The starting design is a 66-residue minibinder that lays two helices against a metal-binding protein from Alphaproteobacteria. All structures and effects here come from comparing computed models, with nothing measured.

Target sequence: MMSKRTTFLAGALALLSTTAMAAETVEMFSTSGCGCCIGWMKHLEEAGFEVSNENLAMADLYAKKTGAGLKPGQTSCHTGFVGGYVVEGHVPAAEVKRLLTEKPNAIGLAVPDMPAGSPGMGTSDEPYEVLLVARDGTSTVFARYPK

Starting design: MLSREERERKRREILRKFEEYDRKMEELRREARRLGMSDPRAYRIMRLIFEGVTLVYERYYDLVNQ

On the binder's first helix, Leu15, Phe18 and Asp22 meet a target helix bearing Met58, Ala59 and Tyr62. On the second, Arg47 and Phe50 sit by the target's Asp113, while Tyr57 and Tyr61 cover the loop around its Pro72. This design is the first reference, the best so far, on which new edits are made.

Problem: What happens when binder Phe50 and Tyr61 both change to Glu?

Solution: The variant ranks worse. Phe50 lay against the target's Thr75, Ser76, Asp113 and Met114, and Tyr61 against its Lys71 and Pro72. Now the binder cannot be placed reliably. Repulsion from Asp113 or lost ring packing could be responsible.

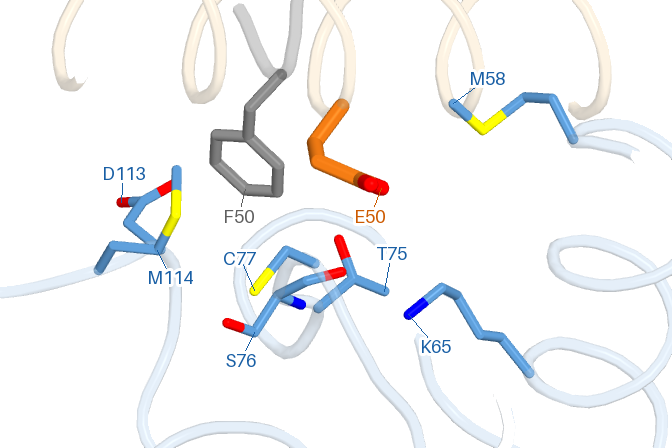
Phe50 to Glu, with the old side chain gray, the new one orange, and target residues including Ser76, Asp113 and Met114 blue. Only one of the repeated predictions is pictured each time, with dashes for its possible hydrogen bonds; the text follows the consensus of the predictions, so the two can differ.

Problem: How does binder Val53 to Ala fare?

Solution: It is predicted to bind better and becomes the reference. Ala keeps Val's contacts with target Met58 and Tyr62, and binder Phe18 now reaches Met58 too. The smaller side chain may let the helices settle closer.

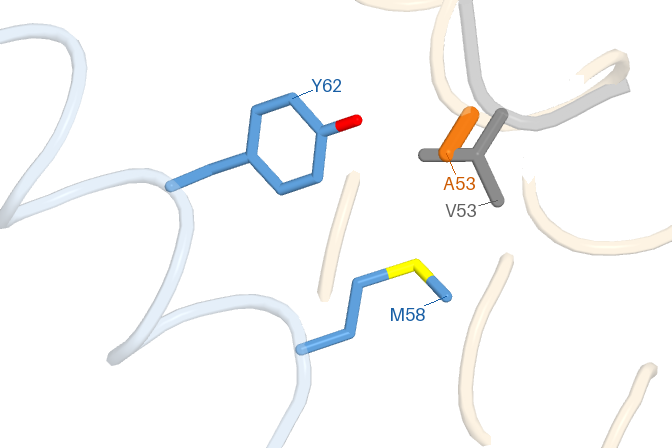
Val53 to Ala beside target Met58 and Tyr62.

Problem: What about Glu19 to Arg, Arg29 to Gln and Tyr61 to Asp in the binder?

Solution: This ranks far worse, with no dependable docking. Glu19 touched target Ala59, Arg29 grazed Ser32 and Met58, and Tyr61 covered Lys71 and Pro72. Swapping that ring for an acid is again a suspect, though never tested alone.

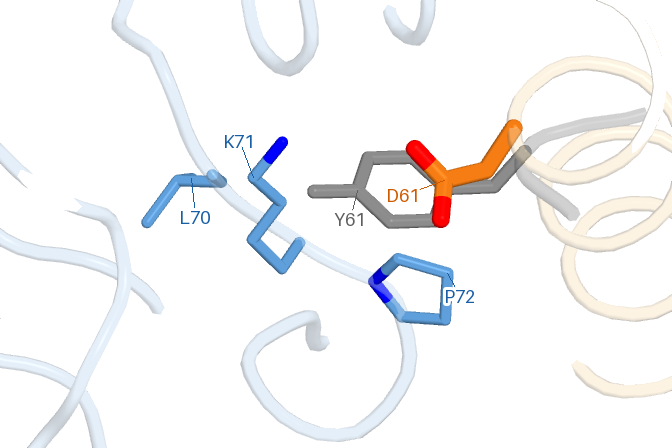
Tyr61 to Asp near target Leu70, Lys71 and Pro72.

Problem: What does binder Tyr57 to Leu do?

Solution: Predicted binding is far worse. Tyr nestled among target Tyr62, Thr66, Leu70, Lys71, Pro72 and Thr75, hydrogen bonding to the Leu70 backbone. With Leu the placement is uncertain, probably because it lacks both the ring's reach and its hydroxyl.

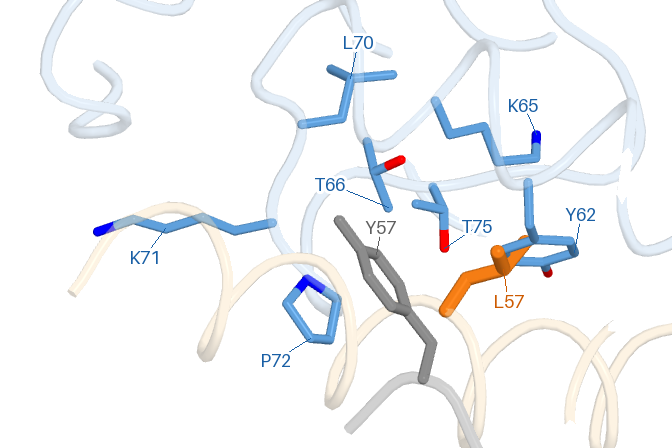
Tyr57 to Leu, overlaid on the reference pose, among target Tyr62, Thr66, Leu70 and Pro72.

Problem: How do binder Ala53 to Val and Glu58 to Asp compare?

Solution: The pair ranks far worse and has no settled pose. Ala53 touched target Met58 and Tyr62, and Glu58 rested on target Pro72. Since the starting design accommodates Val53, suspicion also falls on Asp, which is shorter than Glu and less suited to a helix.

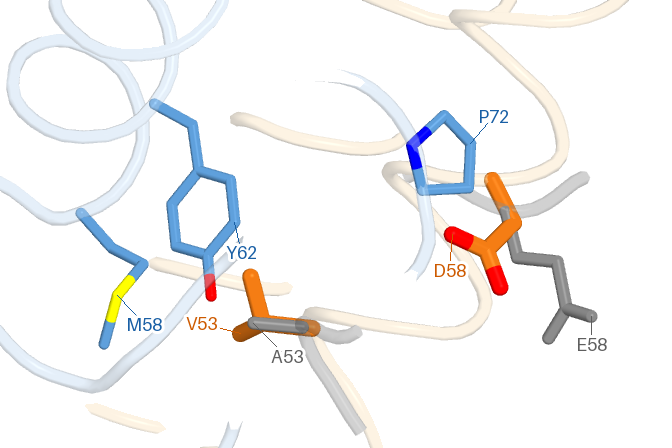
Ala53 to Val and Glu58 to Asp with target Met58, Tyr62 and Pro72.

Problem: What follows from binder Met37 to Glu, Met46 to Leu and Arg47 to Gly?

Solution: The variant is predicted to bind far worse, and its position is unclear. Met37 lay on target Gly33 and Gly35, Met46 brushed the loop around Ser32, and Arg47 made a salt bridge with Asp113. Gly cannot make that bridge and may loosen the helix, but any of these edits could contribute.

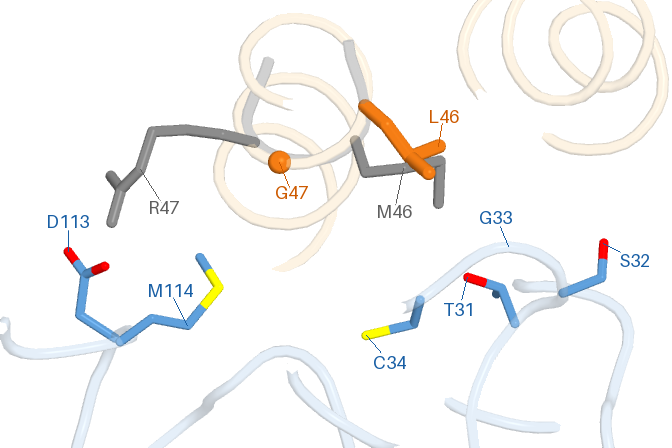
Arg47 to Gly and Met46 to Leu, overlaid on the reference pose, near target Ser32, Gly33 and Asp113.

Problem: Where do binder Arg33 to Lys and Tyr57 to Arg land?

Solution: They rank far worse, leaving no trustworthy arrangement. Arg33 only skimmed target Ser32 and Gly33, so the likelier cause is a flexible, charged chain replacing the ring between target Tyr62 and Pro72.

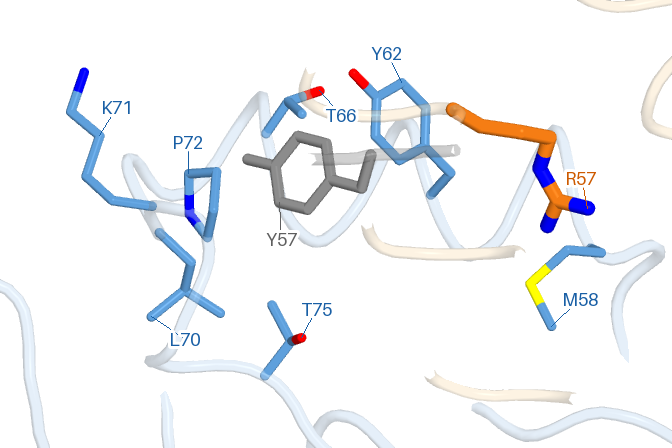
Tyr57 to Arg among target Tyr62, Thr66, Leu70 and Pro72.

Problem: What is the effect of binder Arg41 to Glu?

Solution: It ranks far worse. Arg41 had no lasting contact with the target, yet the variant has no reliable pose. The contacts do not explain this.

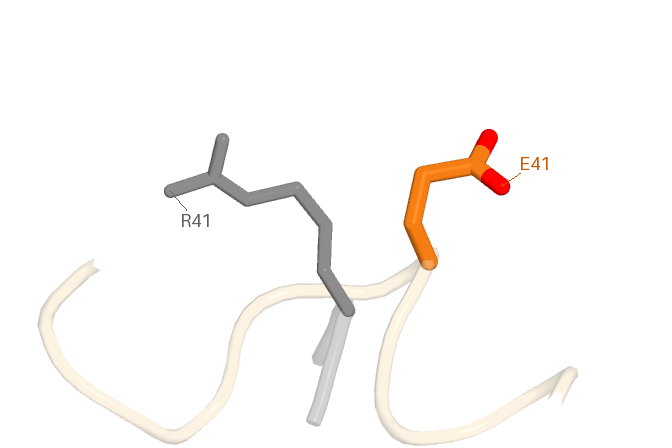
Arg41 to Glu, overlaid on the reference pose, with no target residue close enough to draw.

Problem: And binder Glu19 to Pro?

Solution: Binding is predicted to be far worse, and the docking becomes uncertain. Glu19 leaned on target Ala59 from within the first helix. Proline lacks the backbone hydrogen that a helix needs and may distort this stretch.

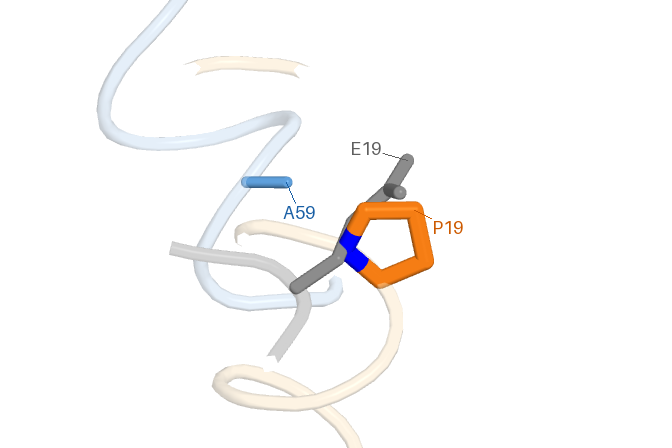
Glu19 to Pro, overlaid on the reference pose, beside target Ala59.

Problem: What comes of binder Asp22 to His with Ile49 to Arg?

Solution: This variant ranks far worse and cannot be positioned with confidence. Asp22 pressed against target Met58 and hydrogen bonded to its backbone, while Ile49 just reached the same residue. Bulkier replacements may break that bond or crowd the methionine.

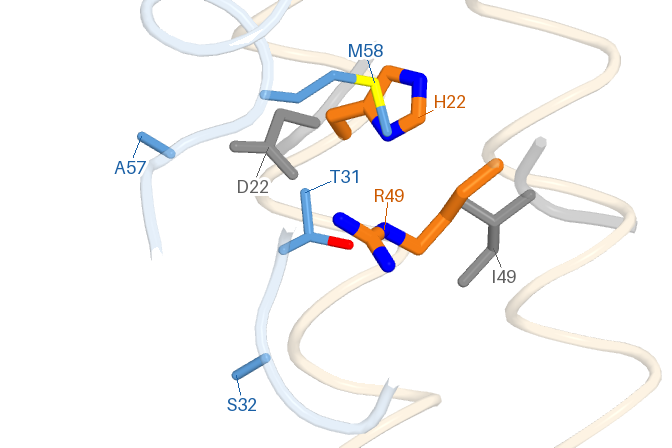
Asp22 to His and Ile49 to Arg, overlaid on the reference pose, near target Ser32, Ala57 and Met58.

Problem: How do binder Tyr43 to Gln and Phe50 to Asn fare?

Solution: Together they rank better, and both are kept. Gln43 retains Tyr's contact with target Met121 and adds a hydrogen bond to its backbone. Asn50 gives up Phe's packing on target Thr75 and Cys77, keeps Ser76 and Met114, and hydrogen bonds to Asp113. Nearby, binder Met37 gains target Cys36 and Met121, and binder Arg47 trades its salt bridge for a bond to the Met114 backbone. Neutral amides seem to suit the polar groups on these loops.

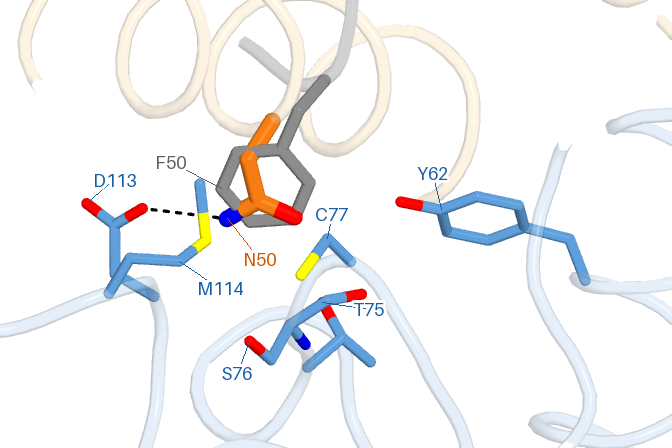
Phe50 to Asn beside target Ser76, Asp113 and Met114.

Problem: What do binder Met46 to Glu and Arg47 to Lys change?

Solution: The variant is predicted to bind worse. Lys47 keeps Arg's contacts with target Met114 and adds a salt bridge to Asp113. But where Met46 touched target Cys34 and Cys36, Glu reaches only Cys36. Placing a charge against the cysteines may cost more than the bridge returns.

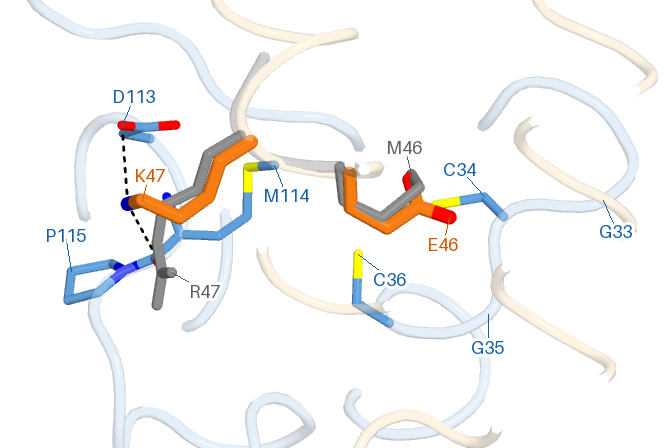
Arg47 to Lys and Met46 to Glu near target Cys34, Cys36, Asp113 and Met114.

Problem: What about binder Glu51 to Arg and Glu58 to Val?

Solution: This ranks better and becomes the reference. Glu51 held a negative charge near target Asp113, and Arg turns that likely repulsion into a salt bridge. Val58 rests on target Pro72 as Glu did. The charge reversal is the more obvious explanation, though neither edit is isolated.

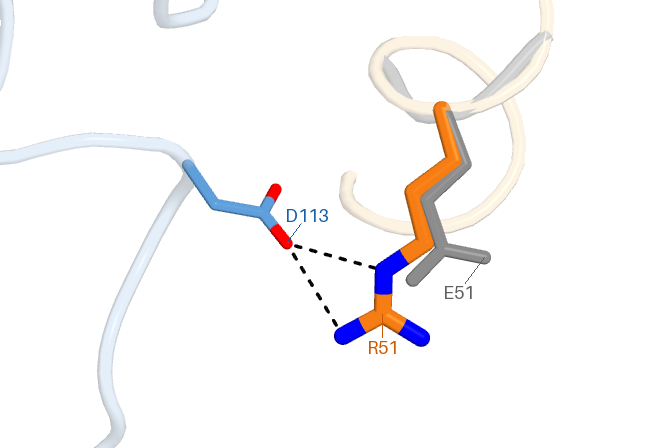
Glu51 to Arg beside target Asp113.

Problem: What happens with binder Tyr57 to Phe and Val58 to Glu?

Solution: They rank far worse. Phe keeps the ring packing but loses the hydrogen bonds to target Thr66 and the Thr66 and Leu70 backbones. Glu58 still touches target Pro72. Contacts also shift farther away, with binder Gln43 losing its bond to target Met121. Because earlier references carry Glu58, the missing hydroxyl is the likelier cause.

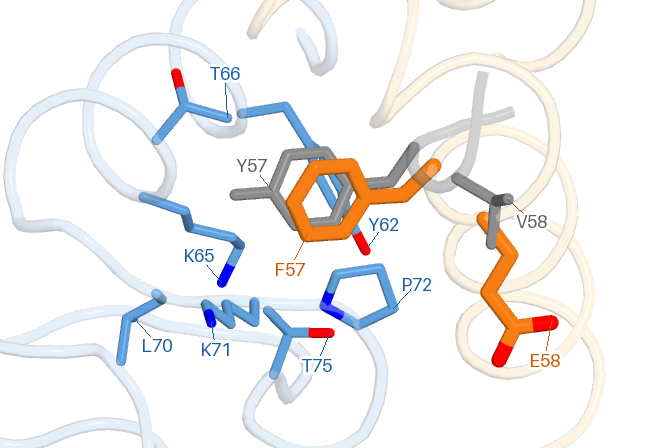
Tyr57 to Phe and Val58 to Glu near target Thr66, Leu70 and Pro72.

Problem: How do binder Met1 to Pro, Arg12 to Gln and Asp39 to Glu compare?

Solution: The variant is predicted to bind better, and all three edits are kept. Positions 1 and 39 lie in loops and 12 in the first helix. None steadily touches the target before or after, so the contacts offer no reason.

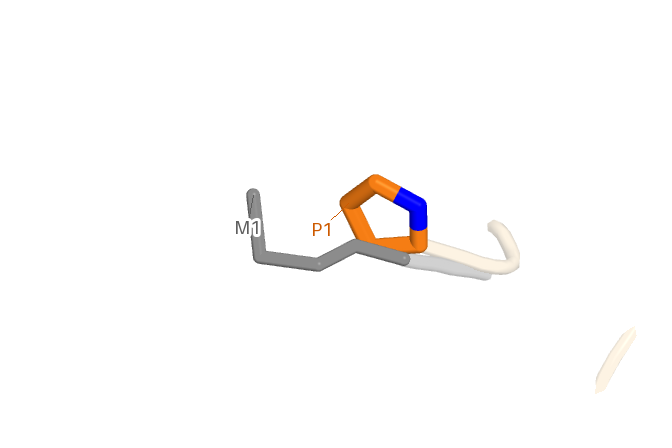
Met1 to Pro, with no target residue close enough to draw.

Problem: What results from binder Arg47 to Ile and Arg51 to Met?

Solution: Predicted binding is far worse. Ile47 lies against target Met114 and Met121 but loses Arg's bond to the Met114 backbone and its contact with Asp113. Met51 forfeits the salt bridge and finds no steady partner. This patch appears to need polar partners as well as packing.

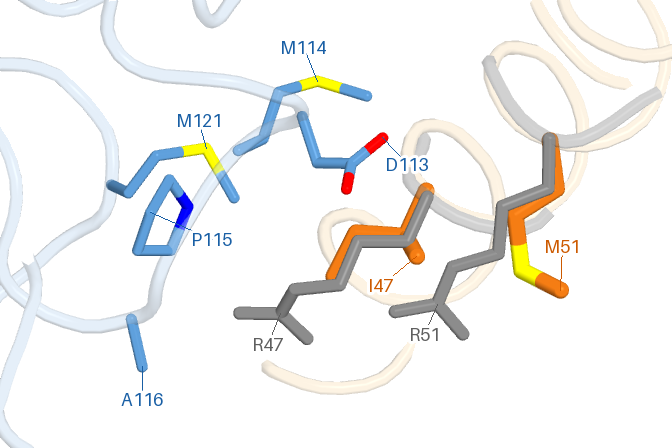
Arg47 to Ile and Arg51 to Met near target Asp113, Met114 and Met121.

The best design carries Met1 to Pro, Arg12 to Gln, Asp39 to Glu, Tyr43 to Gln, Phe50 to Asn, Glu51 to Arg, Val53 to Ala and Glu58 to Val. It ranks far better than the start, and its interface is predicted with confidence.

Final design: PLSREERERKRQEILRKFEEYDRKMEELRREARRLGMSEPRAQRIMRLINRGATLVYVRYYDLVNQ

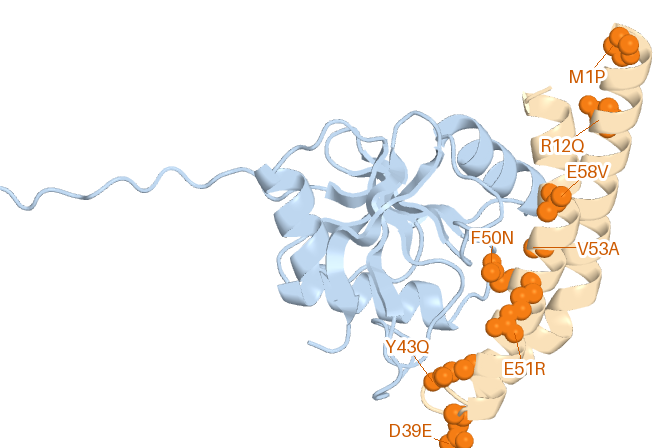
The final complex, with the target pale blue, the binder pale orange and the changed side chains as orange spheres.

For this target, the predictions favor a tyrosine at binder position 57, its ring between target Tyr62 and Pro72 and its hydroxyl available for hydrogen bonds. Binder Val58 and Tyr61 cover the same proline, while Phe18, Asp22 and a small Ala53 fit around target Met58. Toward target Asp113, Met114 and Met121, they favor neutral amides at binder positions 43 and 50 and arginines at 47 and 51, with an uncharged Met46 by target Cys36. Many of these preferences rest on combined edits. The predictions argue against acids facing Asp113, replacing binder Tyr57 or Tyr61, reversing the charge of binder Arg41, and putting proline or glycine inside the contacting helices.